# Side-chain replacements in a nanobody designed against a Lachnospiraceae HNH nuclease domain-containing protein

Target, an HNH nuclease domain-containing protein from Lachnospiraceae: MKRRKRKENLKNLIWAKTNGICAKCGRAVEIDKRTIDHFIPKYHGGTDDIRNLIPLCKACNRAKSSRLMSIEECCPFLDEEYKIEIRKYVGRK

Starting nanobody: QVQLVESGGGSVQAGGSLRLSCAASGNTFFLASMGWFRQAPGKEREGVAALDGIFGRTYYADSVKGRFTVSLDNAKNTVYLQMNSLKPEDTALYYCAATLTVSDDVQTRASDYDYWGQGTQVTVSA

A model of the two together, with the target as the first chain:
């Protein structure tokens, strides 16, 4: 499987968390504008654990950059079950 | 938290077949990879087969290629290991393992895995 195809499959998995809306702004996002970002950025020690991967549009991704944010600032449109998993991920570290 | 429960182990004569199952429960939406490992007495644990749940990529150790098949039932969050043409050398305690970490390549090393089952014994008599 080619690297580009694998990245597209992961993006589809992560965006299933919100059924195609940006977790930060709540807008529906076309496939070519969908990004994946780390809730805890890699700069701050975040990992590629699926719980740490957030569906953001390009604009919200740029605005977040590599900053630490609360779950409610970062991902207000993420369903509570996924927010709970982020809290577990953070508490694991 | 992910819990893994293996089943399907047992005793069989050489040339026989067994199918191992590993049911995952808990935060199963987040499973990235599942794998099978085995450990014979006095030996180190070795990777047998692995499956990347995101892409369906598979890995098999050279010693089991063509005889063992790993597969995943996403609806049940259950990974299977079909073991055919079993040899006495396949005798071991078989472990299921899982991780939430995504990788560009199939994860084949025990250190790549965060969650482990208790194991199920497979015994192959000559």
């Amino acid at each position: 499987m080619k690297r580009r195809k694998r990245k597209e499959n992961l993006k589809n998995l992560i965006w299933a968390k919100t059924n195609g809306i940006c977790a930060k702004c709540g807008r529906a996002v076309e496939i070519d504008k969908r990004t994946i970002d780390h809730f805890i950025p890699k700069y701050h020690g975040g990992t590629d654990d699926i719980r740490n991967l957030i569906p953001l549009c390009k604009a919200c991704n740029r605005a977040k950059s590599s900053r630490l944010m609360s779950i409610e600032e970062c991902c207000p449109f993420l369903d509570e079950e996924y927010k709970i998993e982020i809290r577990k991920y953070v508490g694991r570290k | 938290q992910v819990q893994l429960v293996e089943s399907g182990g047992g005793s069989v004569q050489a040339g026989g077949s067994l199918r191992l199952s590993c049911a995952a429960s808990g935060n199963t939406f987040f499973l990235a990879s599942m794998g099978w490992f085995r450990q014979a007495p006095g030996k180190e644990r070795e990777g047998v087969a692995a499956l990347d749940g995101i892409f369906g990529r598979t890995y098999y150790a050279d010693s089991v290629k063509g005889r063992f098949t790993v597969s995943l039932d996403n609806a049940k969050n259950t990974v299977y290991l079909q073991m055919n043409s079993l040899k006495p050398e396949d005798t071991a305690l078989y472990y299921c393992a899982a991780t939430l970490t995504v990788s560009d390549d199939v994860q084949t090393r025990a250190s790549d895995y965060d969650y482990w089952g208790q194991g199920t014994q497979v015994t192959v008599s000559a």

Residues were numbered sequentially along each chain, without an antibody numbering scheme. All structures and binding changes were computed, and none was measured in the laboratory.

The site was largely helical, with hydrophobic residues (L10, L13, I50, Y82) bordered by charged ones. In the starting complex, F29 and F30 of the nanobody's CDR1 lay against target L13, K17, I50, R51, Y82 and E85 between them. CDR2 covered the target helix carrying R6, N9, L10 and L13, while CDR3 formed hydrogen bonds involving target R6, D48 and I50. Each mutant was compared with the template, the best design up to that point.

## 1. F55Y

F55Y was predicted to benefit binding relative to the starting design, and it became the template. In CDR2, F55 had rested against target R6 and N9, whereas the tyrosine touched only R6. Binder N27 also lost its hydrogen bond to target E85, and binder F30 left target R51 and Y82. A hydroxyl may suit this polar region, but these losses did not explain the gain.

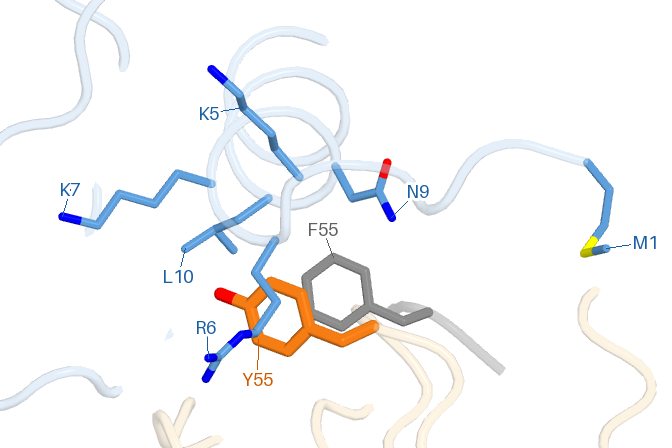
F55Y near target R6 and N9, with the old side chain in gray, the new one in orange and target residues in blue. Dashes in these pictures mark polar contacts in a single prediction; the text follows the consensus of the predictions, so the two can differ.

## 2. D104E

The D104E mutant showed reduced predicted binding and was set aside. D104 in CDR3 had made a backbone hydrogen bond with target R6. Glutamate preserved the charge and added a methylene, yet the mutant could not be placed reliably on the target, leaving the cause unclear.

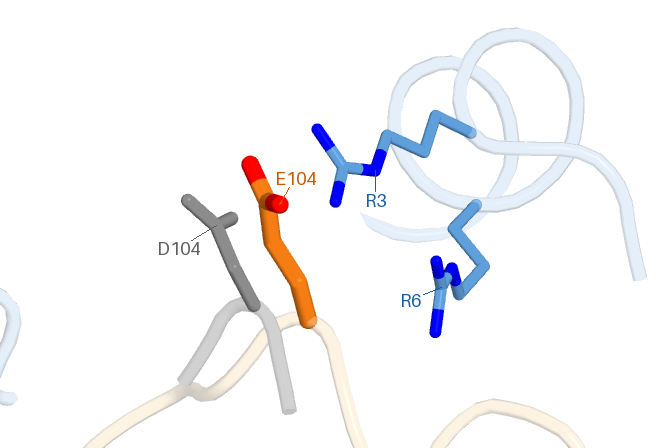
D104E beside target R3 and R6.

## 3. T28P/S103R/D104E

Following T28P/S103R/D104E, the nanobody was expected to bind more strongly, and all three replacements entered the template. In CDR3, E104 retained the backbone hydrogen bond with target R6 and added a salt bridge to target R3. R103 gained a backbone hydrogen bond with R6, where serine had made no consistent contact. In CDR1, T28 had grazed target E81 and E85, and proline grazed only E85. Because D104E alone had been unfavorable, any benefit from it apparently depended on one or both of the other replacements.

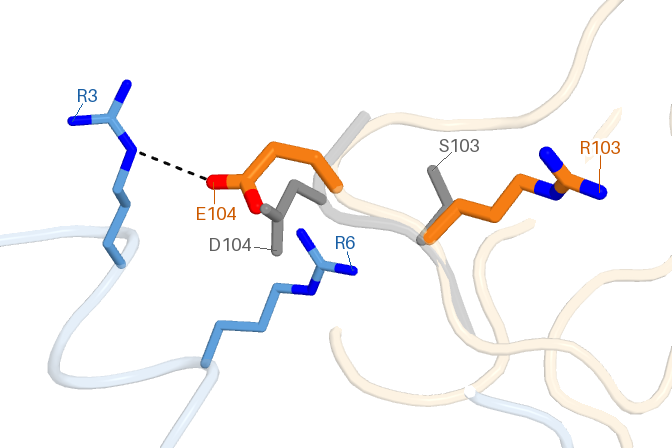
D104E and S103R with target R3 and R6.

## 4. F29V/F30D/R103Y

F29V/F30D/R103Y was estimated to diminish binding sharply and was discarded. In the template, F29 contacted target K17, I50 and Y82, F30 contacted target L13 and I50, and R103 made its backbone bond with target R6. The mutant had no dependable binding geometry. Removing both CDR1 rings and placing a carboxylate beside hydrophobic residues may have been costly, but the effects were not separable.

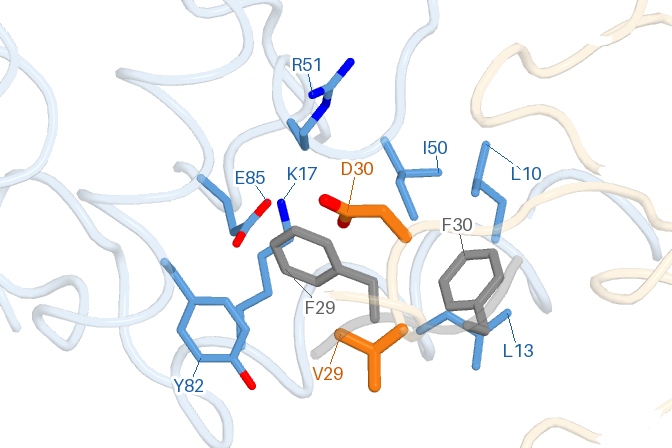
F30D and F29V laid onto the template's pose, near target L13, K17, I50 and Y82.

## 5. F30R

F30R was predicted to leave the nanobody about as able to bind, and the template was retained. Arginine kept the contact with target L13 but lost that with I50. Elsewhere, binder F29 reached target L13 and binder V102 reached target I50, while binder Y55 lost a hydrogen bond to the target R6 backbone. The aliphatic stem of arginine and these neighboring adjustments may together have compensated for the ring.

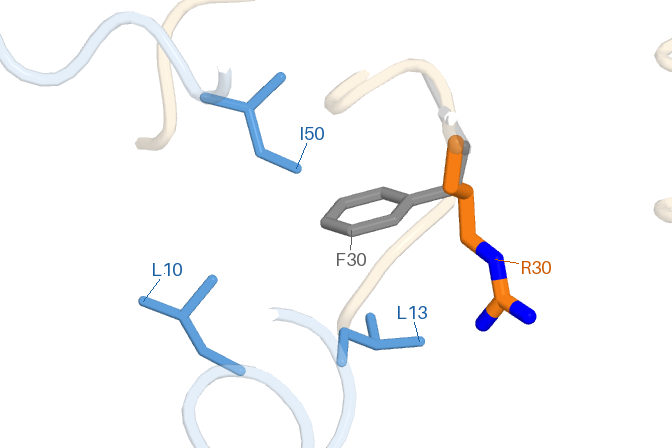
F30R among target L10, L13 and I50.

## 6. P28V

P28V was judged likely to be strongly detrimental to binding and was not kept. P28 had only brushed target E85, yet the valine mutant gave no reliable complex. So light a contact did not account for the loss; proline's restricted backbone may instead have helped shape CDR1 next to F29 and F30.

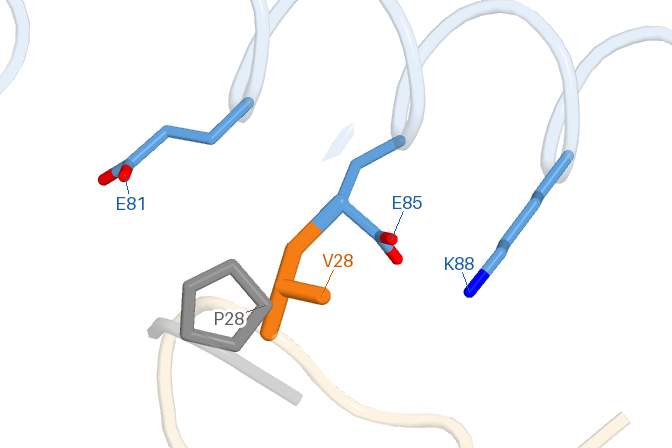
P28V near target E81, E85 and K88.

## 7. F30M

The F30M mutant showed lower computed binding, so F30 stayed. The ring had lain against target L13 and I50, whereas methionine made only a glancing contact with I50. Hydrophobic character alone was apparently insufficient to hold this patch.

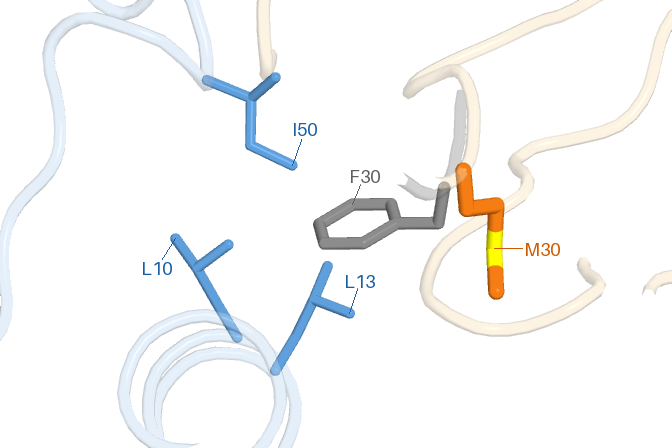
F30M with target L10, L13 and I50.

## 8. N27R/Y55K/T101L

Following N27R/Y55K/T101L, the nanobody was expected to bind far more weakly, and the mutant was dropped. In the template, Y55 lay along target K5, R6 and N9 and hydrogen-bonded to the backbone of target K5, R6 and K7. N27 skimmed target E85, and T101 skimmed target D48 and D49. No trustworthy complex emerged. Lysine could have been repelled by the target's basic N-terminal segment, although its effect was not isolated.

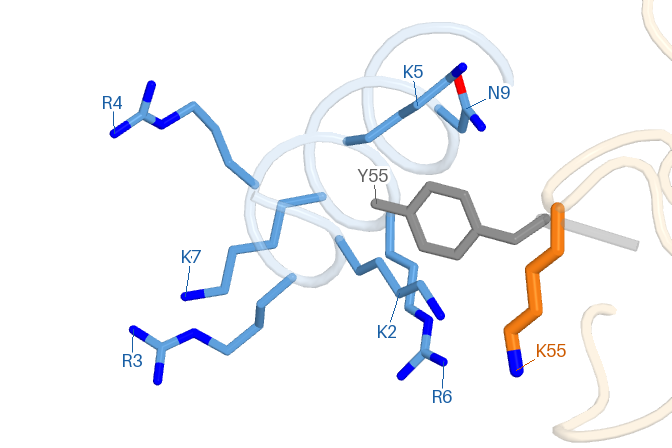
Y55K beside target residues K2 to K7 and N9.

## 9. F30L

F30L was estimated to weaken binding and was rejected. Leucine preserved the contact with target L13 but not that with I50. Arginine had lost the same contact without a clear penalty, so the loss alone was an incomplete explanation; with leucine, no compensating contacts appeared nearby.

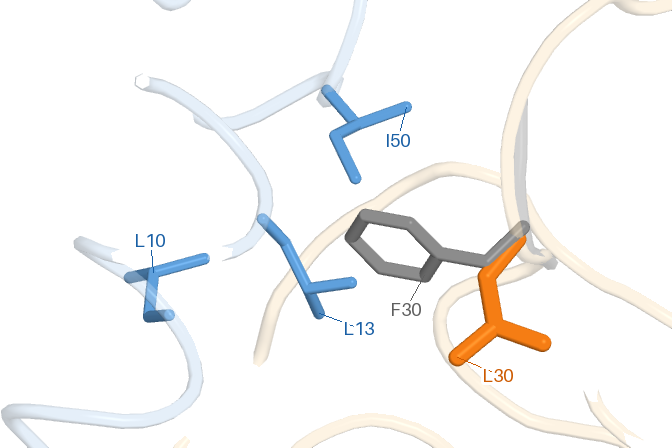
F30L next to target L10, L13 and I50.

## 10. F29T

F29T was predicted to leave the nanobody much less able to bind, and F29 was kept. Threonine still touched target Y82 and gained a backbone hydrogen bond with target E85, but it lost target K17 and I50. The short, polar side chain probably covered too little of this surface for the new bond to compensate.

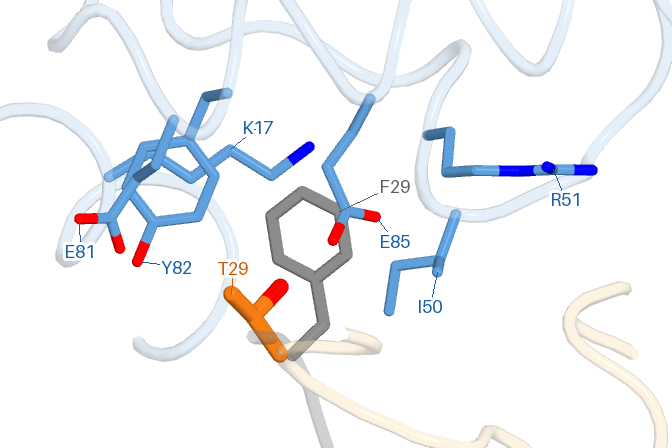
F29T near target K17, I50, Y82 and E85.

## 11. F29L/L100F/D105R

F29L/L100F/D105R was judged likely to harm binding severely and was not pursued. It replaced the ring spanning target K17, I50 and Y82, along with L100 of CDR3, which contacted target I50 and R51 and shared a main-chain hydrogen bond with I50. D105 had been in marginal contact with target R6. The mutant's placement was uncertain, so crowding at position 100, altered fit at 29 and charge repulsion at 105 all remained possible causes.

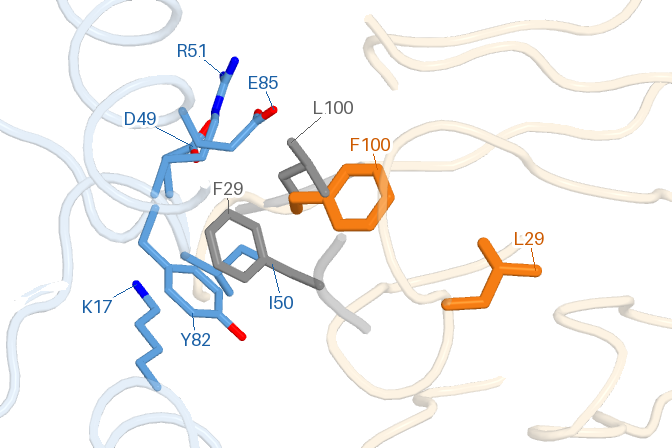
L100F and F29L laid onto the template's pose, near target K17, I50, R51 and Y82.

## 12. F29M

The F29M mutant showed essentially unchanged predicted binding and did not displace the template. Methionine lost target I50 but maintained contact with target K17 and Y82. Set against threonine, this suggested that a long nonpolar side chain able to reach both K17 and Y82 mattered more than aromaticity.

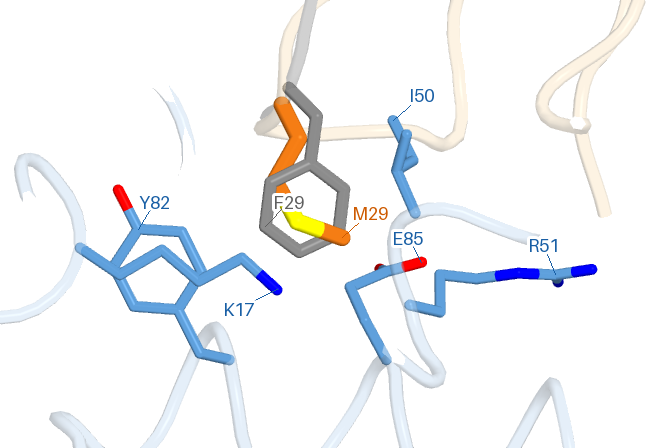
F29M among target K17, I50, R51, Y82 and E85.

## 13. T101Y

Following T101Y, binding was expected to be much weaker, and threonine was retained. T101 had touched target D48 and D49 only lightly, and the mutant yielded no credible complex. Its CDR3 neighbors, L100 and V102, both bonded to the target's main chain, so a bulky ring between them may have disrupted that close approach.

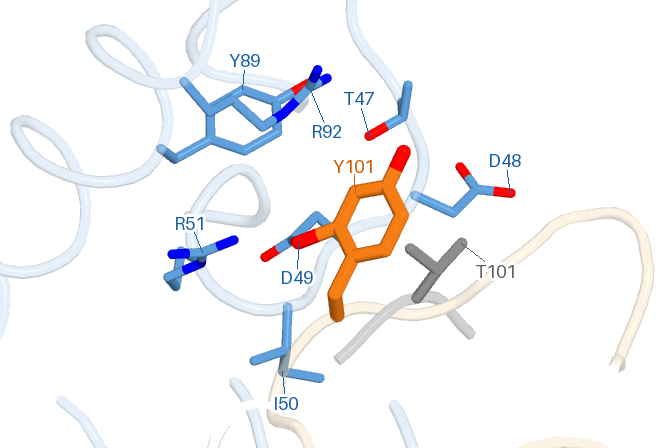
T101Y near target D48, D49, I50 and R51.

## 14. V102K

V102K was estimated to reduce binding greatly and was discarded. V102 had rested against target L10 while forming a main-chain hydrogen bond with target D48. The lysine mutant could not be positioned with confidence. A long, charged side chain was presumably ill suited to a hydrophobic spot close to target R6.

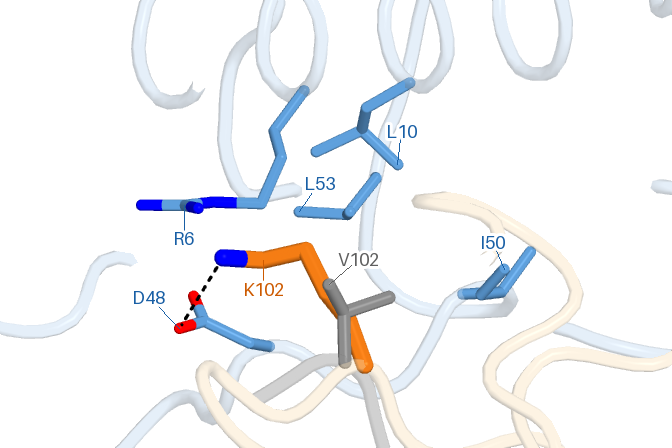
V102K with target R6, L10, D48, I50 and L53.

## 15. E104I

E104I was predicted to leave the nanobody less able to bind, so E104 remained. Isoleucine preserved the backbone hydrogen bond with target R6 but could not form the salt bridge to target R3. This suggested that the carboxylate contributed in this template, even though glutamate had not helped when introduced alone.

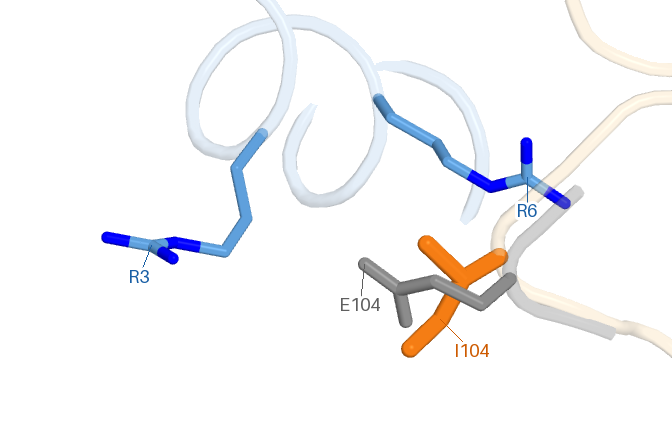
E104I beside target R3 and R6.

## 16. L100R

L100R was judged likely to be detrimental to binding and was not adopted. The main-chain bond to target I50 survived, but side-chain contact shifted from target I50 and R51 to D49 and R51, bringing two positive charges together. Repulsion from R51 and lost hydrophobic contact probably outweighed new contacts between binder F30 and target Y82 and between binder R57 and target R6.

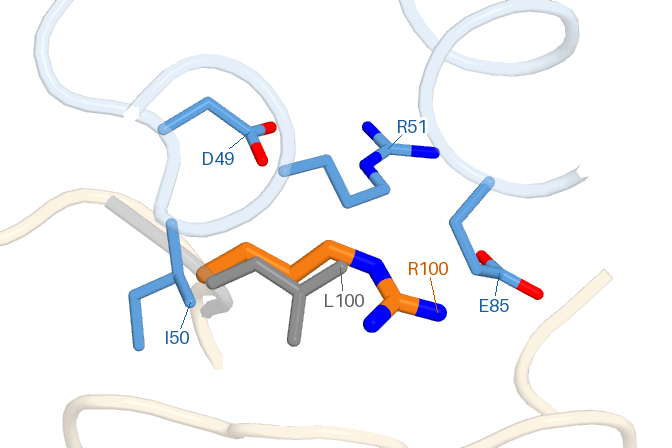
L100R near target D49, I50 and R51.

## 17. Y55D

The Y55D mutant showed greatly improved predicted binding and became the template. Aspartate gave up the tyrosine's hydrogen bonds to the target backbone and its contacts with target K5 and N9, but it stayed against target R6 and formed a salt bridge with it. Binder D52 also gained a salt bridge to R6, and binder P28 settled against target E81 and Y82. Charge complementarity with this basic segment appeared to be worth more than the ring's broader coverage.

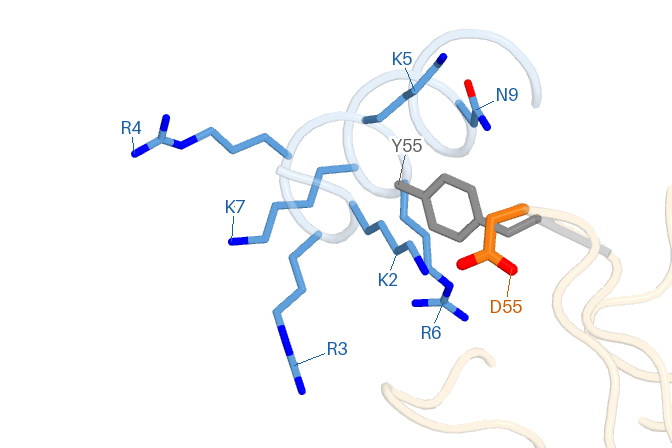
Y55D beside target residues K2 to K7 and N9.

## 18. P28R/A32R/D52E

Following P28R/A32R/D52E, the nanobody was expected to bind far more weakly, and the template stood. P28 had contacted target E81, Y82 and E85; arginine formed a salt bridge with E81 and a hydrogen bond with Y82. R32 met target L13, where alanine had grazed target I50, and E52 preserved the salt bridge to target R6.

Binder T101 and V102 gained contacts with target D48 and I50, respectively, and binder R57 moved away from target R6. However, binder F30 lost target I14 and I50. Displacement of this ring or removal of the proline may have outweighed the gains, although no single replacement could be blamed.

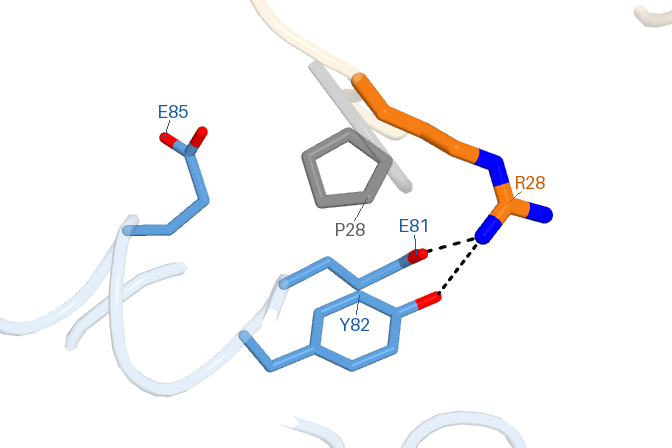
P28R with target E81, Y82 and E85.

## 19. F30L

F30L, made this time in the template carrying D55, was again estimated to diminish binding and was rejected. F30 now contacted target L10, L13, I14 and I50, whereas leucine merely brushed I50. The smaller side chain apparently could not fill this hydrophobic patch.

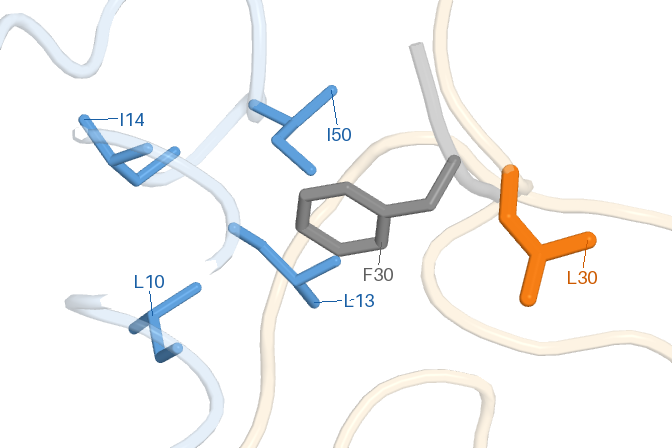
F30L among target L10, L13, I14 and I50.

## Final design and requirements of the site

The best design was mutant 17, which carried T28P/F55D/S103R/D104E relative to the start. It was predicted to bind far better than the starting nanobody, with a confidently modelled interface.

Final nanobody: QVQLVESGGGSVQAGGSLRLSCAASGNPFFLASMGWFRQAPGKEREGVAALDGIDGRTYYADSVKGRFTVSLDNAKNTVYLQMNSLKPEDTALYYCAATLTVREDVQTRASDYDYWGQGTQVTVSA

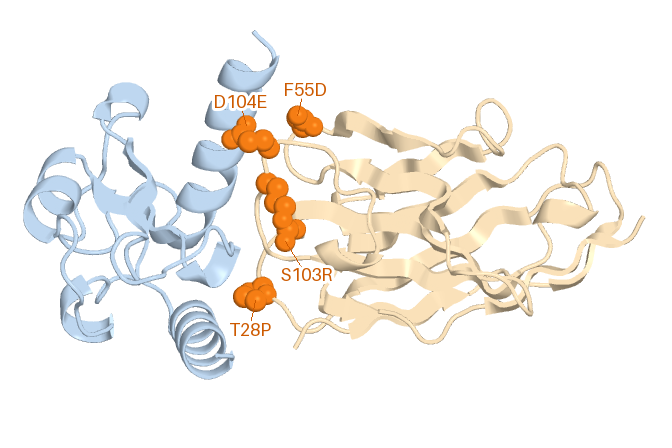
The final complex, with the target in pale blue, the nanobody in pale orange and side chains that differ from the start as orange spheres.

The predictions favored a hydrophobic center with acidic residues facing the target's basic N-terminal segment. In CDR1, they favored phenylalanine at 30, against target L10, L13, I14 and I50; leucine and methionine were poorer, although arginine was tolerated in an earlier template. Position 29, near target I50 and Y82, suited phenylalanine or methionine but not threonine. Proline was preferred at 28, beside target E81, Y82 and E85.

In CDR2, the clearest predicted gain came from aspartate at 55, which joined D52 in pairing with target R6, while I54 covered target R6, N9 and L10. In CDR3, the predictions favored E104 opposite target R3, in the presence of P28 and R103, and nonpolar L100 and V102, whose main chains bonded to target I50 and D48. They disfavored positive charge at 100 or 102 and a bulky ring at 101, and new polar contacts did not rescue mutants that lost hydrophobic contact at 29 or 30.